# Substitutions in a minibinder against a Streptomyces carrier domain-containing protein

The target is a carrier domain-containing protein from Streptomyces.

Target sequence: MSSAAQLHTCELLVARLIVRAMGHRGIAAPKPEELVEDAGLRTRDLSLFGLSSLDWIGLATQLEETIGAEIPDHVLISPEDRCVEGWAKAALTAQAAQARAPHRTH

Starting binder sequence: SEEIKAYKEAVKLIKRLLKNPKDEEALEEFKEVLESVKDSPLGELLKAAEPILEELANKPSPEGERFLEKGVKYLELVVEQMEEEENN

Predicted structure:
Amino acid sequence: MSSAAQLHTCELLVARLIVRAMGHRGIAAPKPEELVEDAGLRTRDLSLFGLSSLDWIGLATQLEETIGAEIPDHVLISPEDRCVEGWAKAALTAQAAQARAPHRTH
Amino acid sequence: SEEIKAYKEAVKLIKRLLKNPKDEEALEEFKEVLESVKDSPLGELLKAAEPILEELANKPSPEGERFLEKGVKYLELVVEQMEEEENN
């Protein structure tokens, strides 16, 4: 699978989580595909969808559970990274790092 | 500032409760902080955290622990940001 296809898969995963969170708040949401295909939406800070820290803390734990890896803390606080694209890149990087470093102390 | 102090106290209390979920004094102090900030963004987060903290006092909840741990990290970053702004 190409890097672009891996990123797109992560973007759809993140977008589906965001749409679900918006739905729980009763906020009208685009389709997940629209969040990924529209550059303006893909890079939009989650706060501009009407979500708050409660939402993106919960989304982060859900994303981490789904991918089996921890994402970096800056995607929770930096508006430039707190978006579909930023979280998707973080998820892809985190998955790649997990695959390379599986060692554990006993 | 009073806002930074509330954030720091919340972080301290959640960490205490993650280490000892049956710490009744810490839970009561947490509820006092929650009441003092109830109409703020911190209050929204603490309101969501309260039932998770109460559940942890009764049984293990890995999902609840992950949410609280991530919430603590977020609050620590917010405090760093607020302290930077006060120094400008």

All structures here, and all verdicts on whether a change strengthens, weakens or maintains binding, are computed rather than measured.

Candidate 1. L42I and E63K alter the binder's third and fourth helices, where neither Leu42 nor Glu63 has a lasting contact with the target. The candidate ranks better than the start and becomes the current lead. Ile42 grazes target Ser53, Lys63 grazes target Glu65, and the backbone of binder Pro41 gains a hydrogen bond to Ser53. Reversing a negative charge near Glu65 plausibly helps, though neither substitution is tested alone.

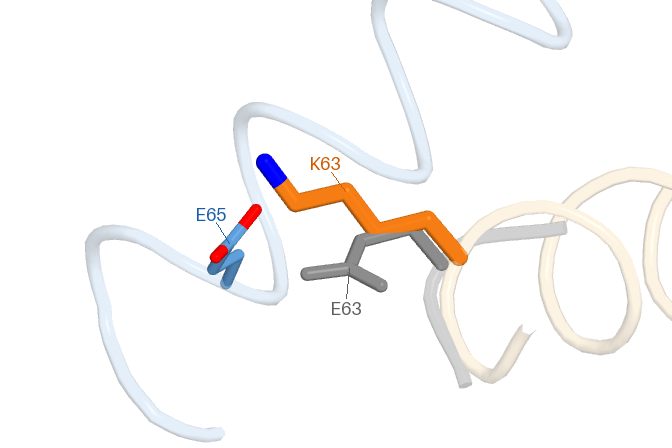
E63K beside target Glu65, with the old side chain in gray, the new one in orange and the target residue in blue. In every panel, a dashed line is a polar contact in that particular model; the text counts only contacts that most of the models share.

Candidate 2. Y74L replaces a fourth-helix tyrosine that lies against target Ser53, Trp56, Ile57, Leu76 and Ile77. Predicted affinity falls sharply, and the binder can no longer be placed reliably on the target. Leucine is hydrophobic too, but probably lacks the reach and flat surface needed to cover this largely nonpolar patch.

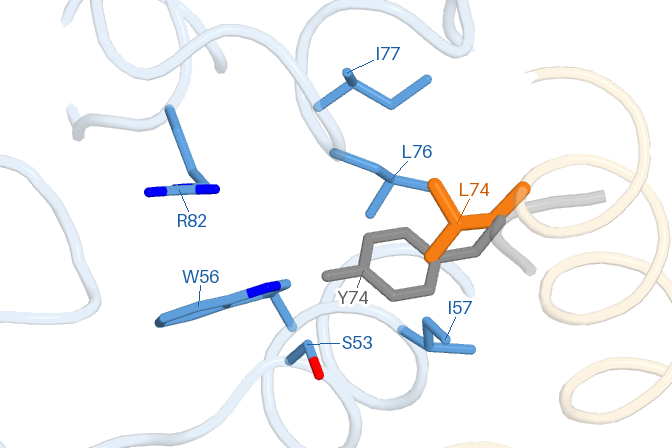
Y74L with target Ser53, Trp56, Ile57, Leu76 and Ile77.

Candidate 3. E44G and L45F change neighbors in the third helix. Glu44 makes a salt bridge to target Arg25, hydrogen-bonds to Ser52 and touches Leu54, while Leu45 rests on target Leu54 and Ile57. The pair comes out far behind in the prediction. Gly44 only brushes Leu54, and Phe45 keeps just Ile57. Glycine may loosen the helix, or the ring may fit poorly; the two effects cannot be separated.

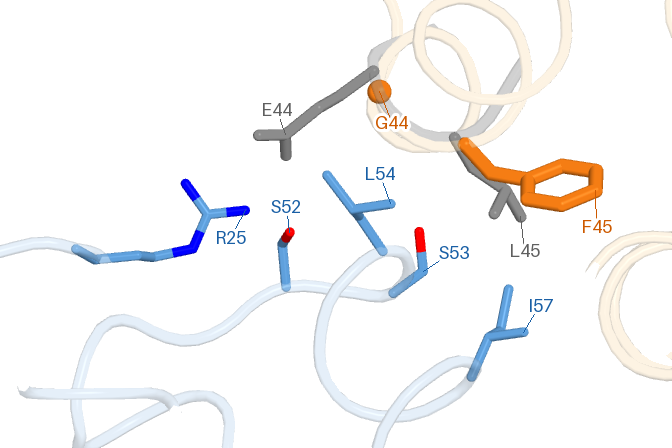
E44G and L45F with target Arg25, Ser52, Leu54 and Ile57.

Candidate 4. E44F and L77M replace Glu44, the partner of target Arg25, Ser52 and Leu54, and fourth-helix Leu77, which meets target Asp73 and Ile77. By the score, the result is greatly inferior to the current lead. Phe44 does not engage the target, whereas Met77 retains both of leucine's neighbors. The visible loss is at position 44, but the more flexible methionine could also be responsible.

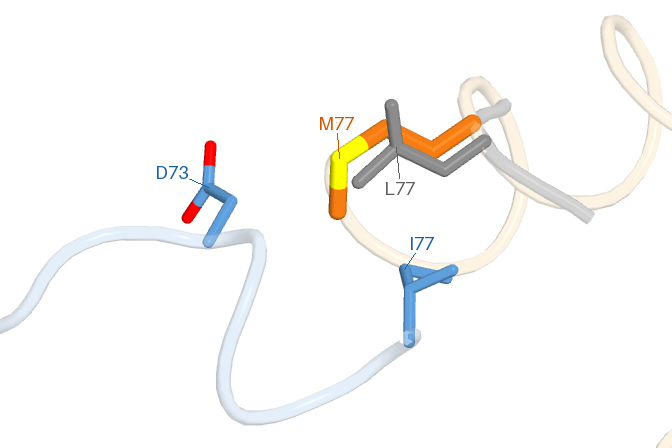
L77M with target Asp73 and Ile77.

Candidate 5. R66K and K70S both lie in the fourth helix. Arg66 lightly touches target Thr61 and Glu65, while Lys70 lies across target Ile57 and Leu76 and pairs with Glu64. This candidate ranks far worse. Lys66 meets Thr61 and takes over the Glu64 salt bridge, and binder Lys73 pairs with target Asp73, but Ser70 scarcely reaches the surface. Lost nonpolar bulk at 70 is one likely cost, and losing the arginine may be another.

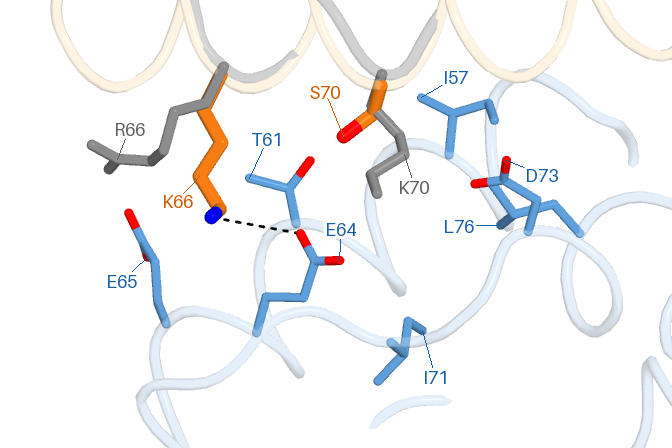
R66K and K70S with target Ile57, Thr61, Glu64, Glu65 and Leu76.

Candidate 6. K70M and Y74M replace the lysine that reaches target Ile57, Leu76 and Glu64, and the tyrosine on the patch around target Trp56. Together they are predicted to be strongly deleterious. Met70 contacts target Ile57, Ala60, Thr61 and Leu76, but Met74 loses Trp56 and Ile77, and several contacts elsewhere rearrange. Given candidate 2, the missing ring is the likelier cause, although it is not isolated here.

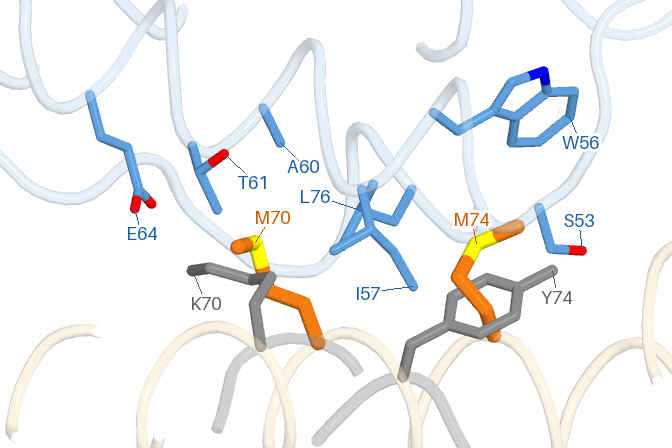
K70M and Y74M with target Trp56, Ile57, Ala60, Thr61, Glu64 and Leu76.

Candidate 7. K63R and K70L exchange two lysines, the first just touching target Glu65 and the second spanning target Ile57, Leu76 and Glu64. Predicted affinity holds about level, and the current lead stays. Arg63 forms a salt bridge with Glu65, Leu70 keeps only Leu76, and binder Arg66 pairs with target Glu64 and Glu70. The new salt bridges may offset what position 70 gives up.

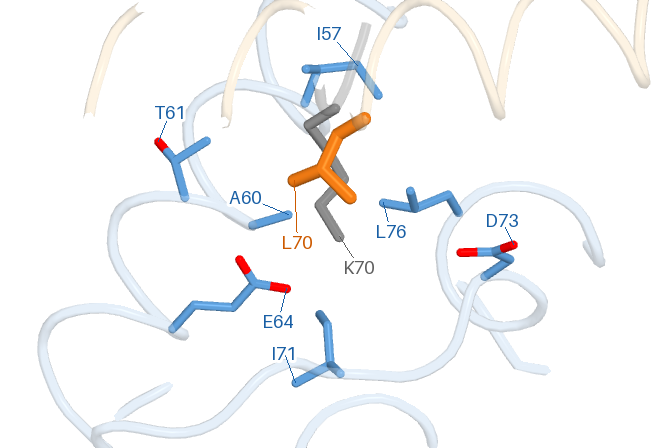
K70L with target Ile57, Glu64 and Leu76.

Candidate 8. E44L and Y74L put leucines in place of the glutamate facing target Arg25, Ser52 and Leu54 and the tyrosine covering target Trp56 and its neighbors. The candidate ranks far worse, and the prediction yields no trustworthy complex. Y74L does the same by itself, so this says little about leucine at 44.

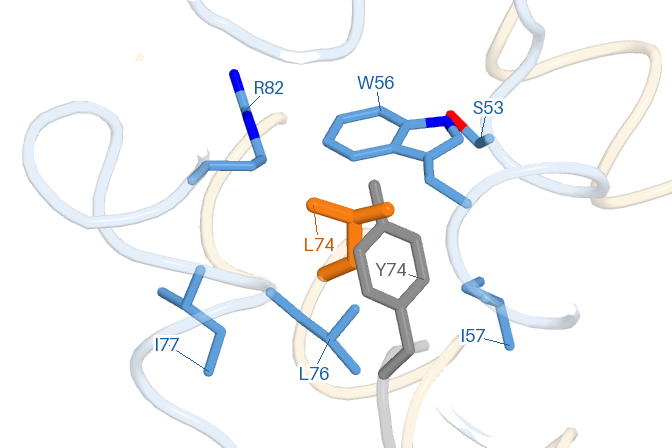
Y74L among target Ser53, Trp56, Ile57, Leu76 and Ile77.

Candidate 9. K70I replaces the lysine whose hydrocarbon stem lies on target Ile57 and Leu76 and whose charged tip pairs with Glu64. Predicted affinity rises, and this becomes the current lead, carrying L42I, E63K and K70I. Ile70 keeps both nonpolar partners, while binder Arg66 takes up the Glu64 salt bridge and touches target Glu70. The binder loses the Pro41 hydrogen bond, Leu45's contact with target Leu54 and Tyr74's with target Leu76. A reasonable inference is that isoleucine suits the nonpolar spot while Arg66 satisfies the nearby charge.

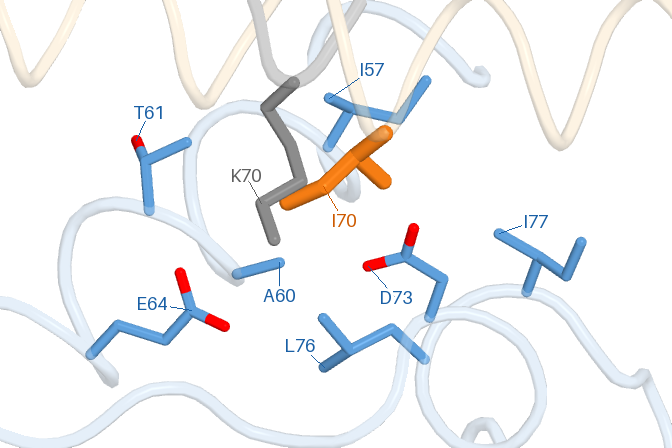
K70I with target Ile57, Ala60, Thr61, Glu64 and Leu76.

Candidate 10. N58K changes a third-helix asparagine that has no stable partner on the target. It is predicted to be neutral and is not carried forward. Lys58 finds no partner either, so its charge is probably too remote to matter.

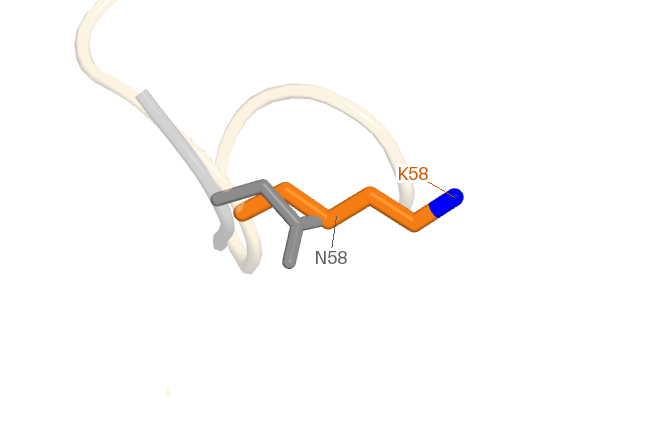
N58K, with no target residue near enough to draw.

Candidate 11. F67E and G71Y sit one turn apart on the fourth helix. Phe67 covers target Leu54, Ile57, Gly58 and Thr61, and Gly71 just reaches Ile57. The candidate is markedly inferior by the score. Glu67 keeps only Ile57 and Thr61, Tyr71 leans on Ile57, and binder Glu44 loses its contacts, though others appear elsewhere. A charge on a nonpolar surface, a large ring in glycine's small space, or both may unsettle the fit.

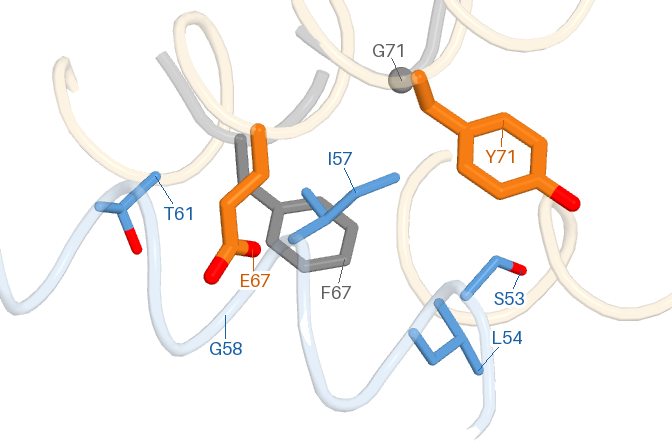
F67E and G71Y with target Leu54, Ile57, Gly58 and Thr61.

Candidate 12. E44Y puts an aromatic ring where glutamate engages target Arg25, Ser52 and Leu54. The candidate ranks about the same as the current lead, which is retained. Tyr44 makes no persistent contact, suggesting that the glutamate's salt bridge and hydrogen bond add little net benefit. Polar groups must shed water to pair up, which can cancel much of the gain.

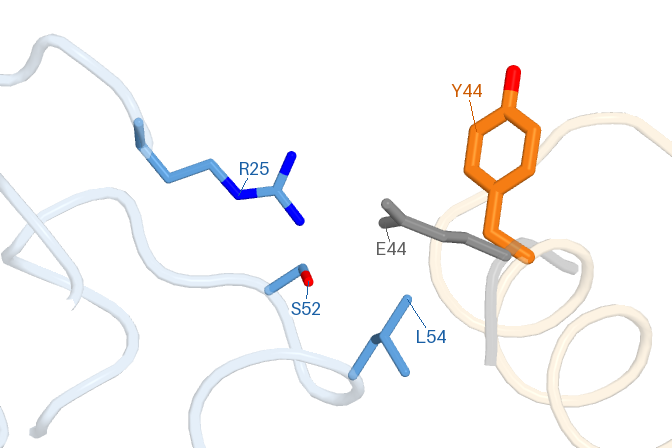
E44Y with target Arg25, Ser52 and Leu54.

Candidate 13. R66N and K73Y change two basic residues of the fourth helix. In the current lead, Arg66 forms salt bridges with target Glu64 and Asp73, touches Glu70 and hydrogen-bonds to the backbone of Ile71; Lys73 rests against target Asp73. Predicted affinity falls steeply, with no dependable binding arrangement. Removing positive charge opposite this acidic patch is a likely reason, but each substitution's share is unknown.

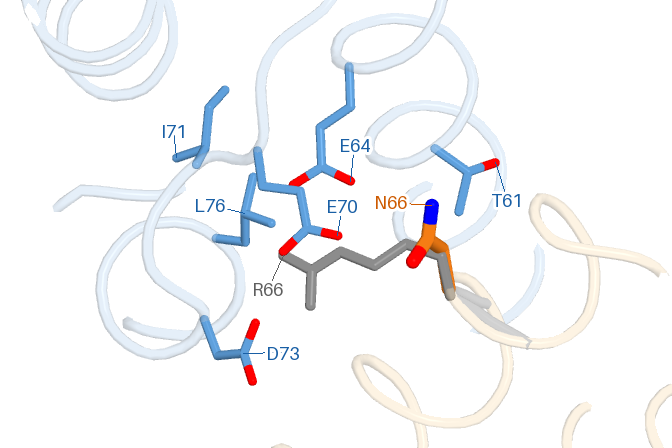
R66N, overlaid on the current lead's pose, with target Glu64, Glu70, Ile71 and Asp73.

Candidate 14. E44D shortens the acidic side chain that reaches target Arg25, Ser52 and Leu54. The prediction is essentially a tie, so Glu44 stays. Asp44 merely skims Leu54, again suggesting that the polar contacts at this position are dispensable.

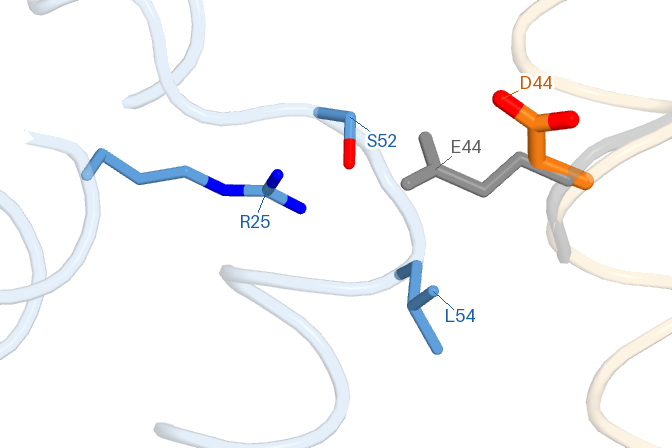
E44D with target Arg25, Ser52 and Leu54.

Candidate 15. L45I swaps a leucine, now resting on target Ile57, for its isomer. The candidate comes out far behind in the prediction. Ile45 actually touches more of the target, adding Ser53 and Leu54, but binder Arg66 loses its bonds to target Ile71 and Asp73 while gaining a salt bridge to Glu70. Binder Phe67 also leaves target Thr61. Branching closer to the backbone may shift how the whole binder sits.

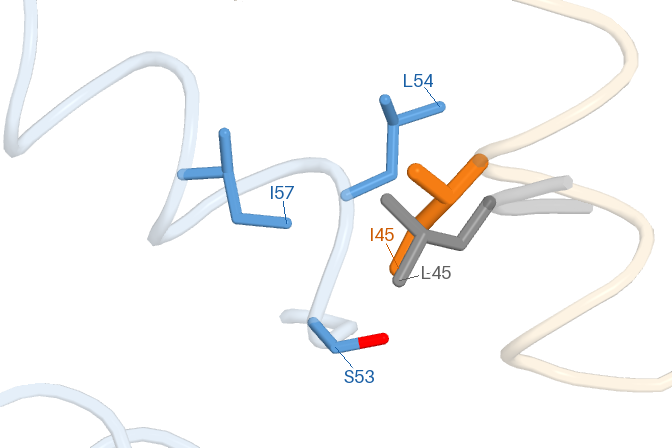
L45I with target Ser53, Leu54 and Ile57.

Candidate 16. L45F and R66M replace the leucine on target Ile57 and the arginine that engages target Glu64, Glu70, Ile71 and Asp73. The combination is predicted to be highly deleterious. Phe45 still meets Ile57, and Met66 lies against target Glu64 and Glu65 but cannot form salt bridges. Either may contribute, since the arginine's polar network is gone and Phe45 also features in the poorly ranked candidate 3.

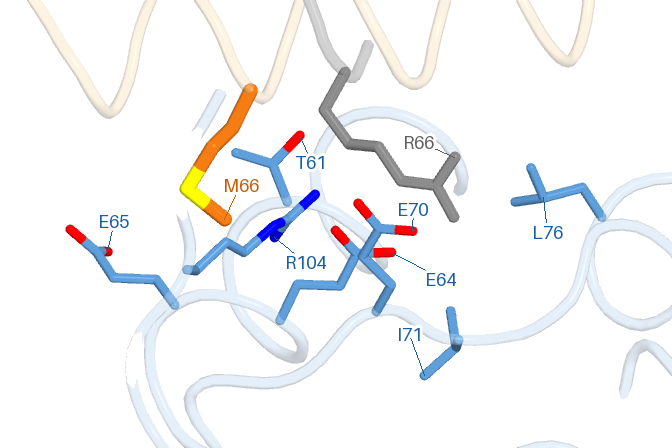
R66M with target Glu64, Glu65, Glu70 and Ile71.

Candidate 17. L75I alters a fourth-helix leucine with no consistent target contact. It ranks far worse than the current lead. Ile75 also stays off the target, while binder Arg66 loses its bonds to target Ile71 and Asp73 and a few other contacts form. Direct contacts do not explain the result; the binder's own helix packing may be disturbed.

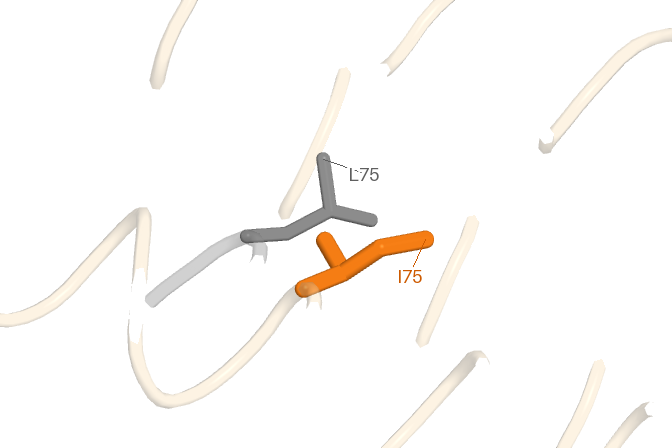
L75I, with no target residue close enough to show.

Candidate 18. I42L and E69R restore the original leucine where Ile42 grazes target Ser53, and reverse the charge of fourth-helix Glu69, which lies near target Glu70. Predicted affinity is about unchanged, and neither substitution is kept. Leu42 grazes Ser53 in turn, Arg69 finds no steady partner, and binder Leu77 gains contact with target Ile77. The repulsion between the two glutamates seems minor, unless the substitutions offset each other.

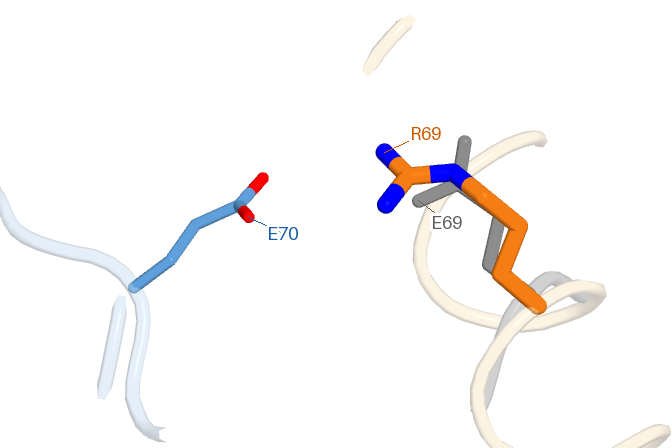
E69R beside target Glu70.

Candidate 19. R66W puts tryptophan in place of the arginine that links target Glu64, Glu70, Asp73 and the Ile71 backbone. By the score it is far inferior, and the binder's placement becomes uncertain. As a lone substitution, it shows that the prediction is sensitive to position 66, probably because a bulky, neutral ring cannot reproduce arginine's charge and hydrogen bonds.

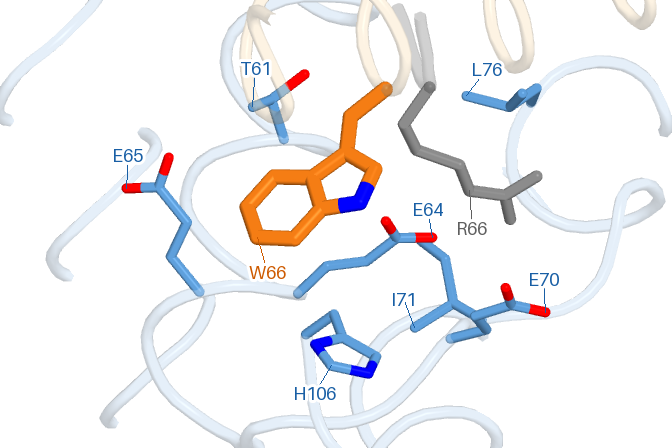
R66W with target Glu64, Glu65, Glu70 and Ile71.

The best design overall is candidate 9, which carries L42I, E63K and K70I. It ranks far better than the start, and its interface is predicted with confidence.

Final binder sequence: SEEIKAYKEAVKLIKRLLKNPKDEEALEEFKEVLESVKDSPIGELLKAAEPILEELANKPSPKGERFLEIGVKYLELVVEQMEEEENN

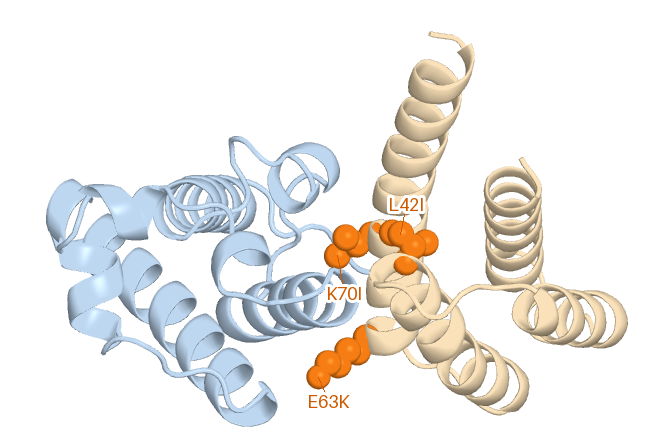
The final complex, with the target in pale blue, the binder in pale orange and the side chains changed by L42I, E63K and K70I as orange spheres.

Against this target, the predictions favor a binder whose fourth helix covers the nonpolar surface formed by target Leu54, Trp56, Ile57, Leu76 and Ile77. They favor an aromatic tyrosine at binder position 74 and a branched, nonpolar isoleucine at 70, supported by Leu45 and Ala48 from the third helix. Binder Phe67 and the tiny Gly71 also look worth keeping, though they are changed only together. Alongside this core, the predictions favor positive charge: binder Arg66 facing target Glu64 and Asp73, and probably lysine or arginine at 63 facing target Glu65.

Binder position 44 tolerates tyrosine or aspartate, and position 58 tolerates lysine. The predictions argue against replacing the binder's Tyr74 with an aliphatic side chain, trading Arg66 for a neutral residue, or changing Leu45 or Leu75 even to isoleucine.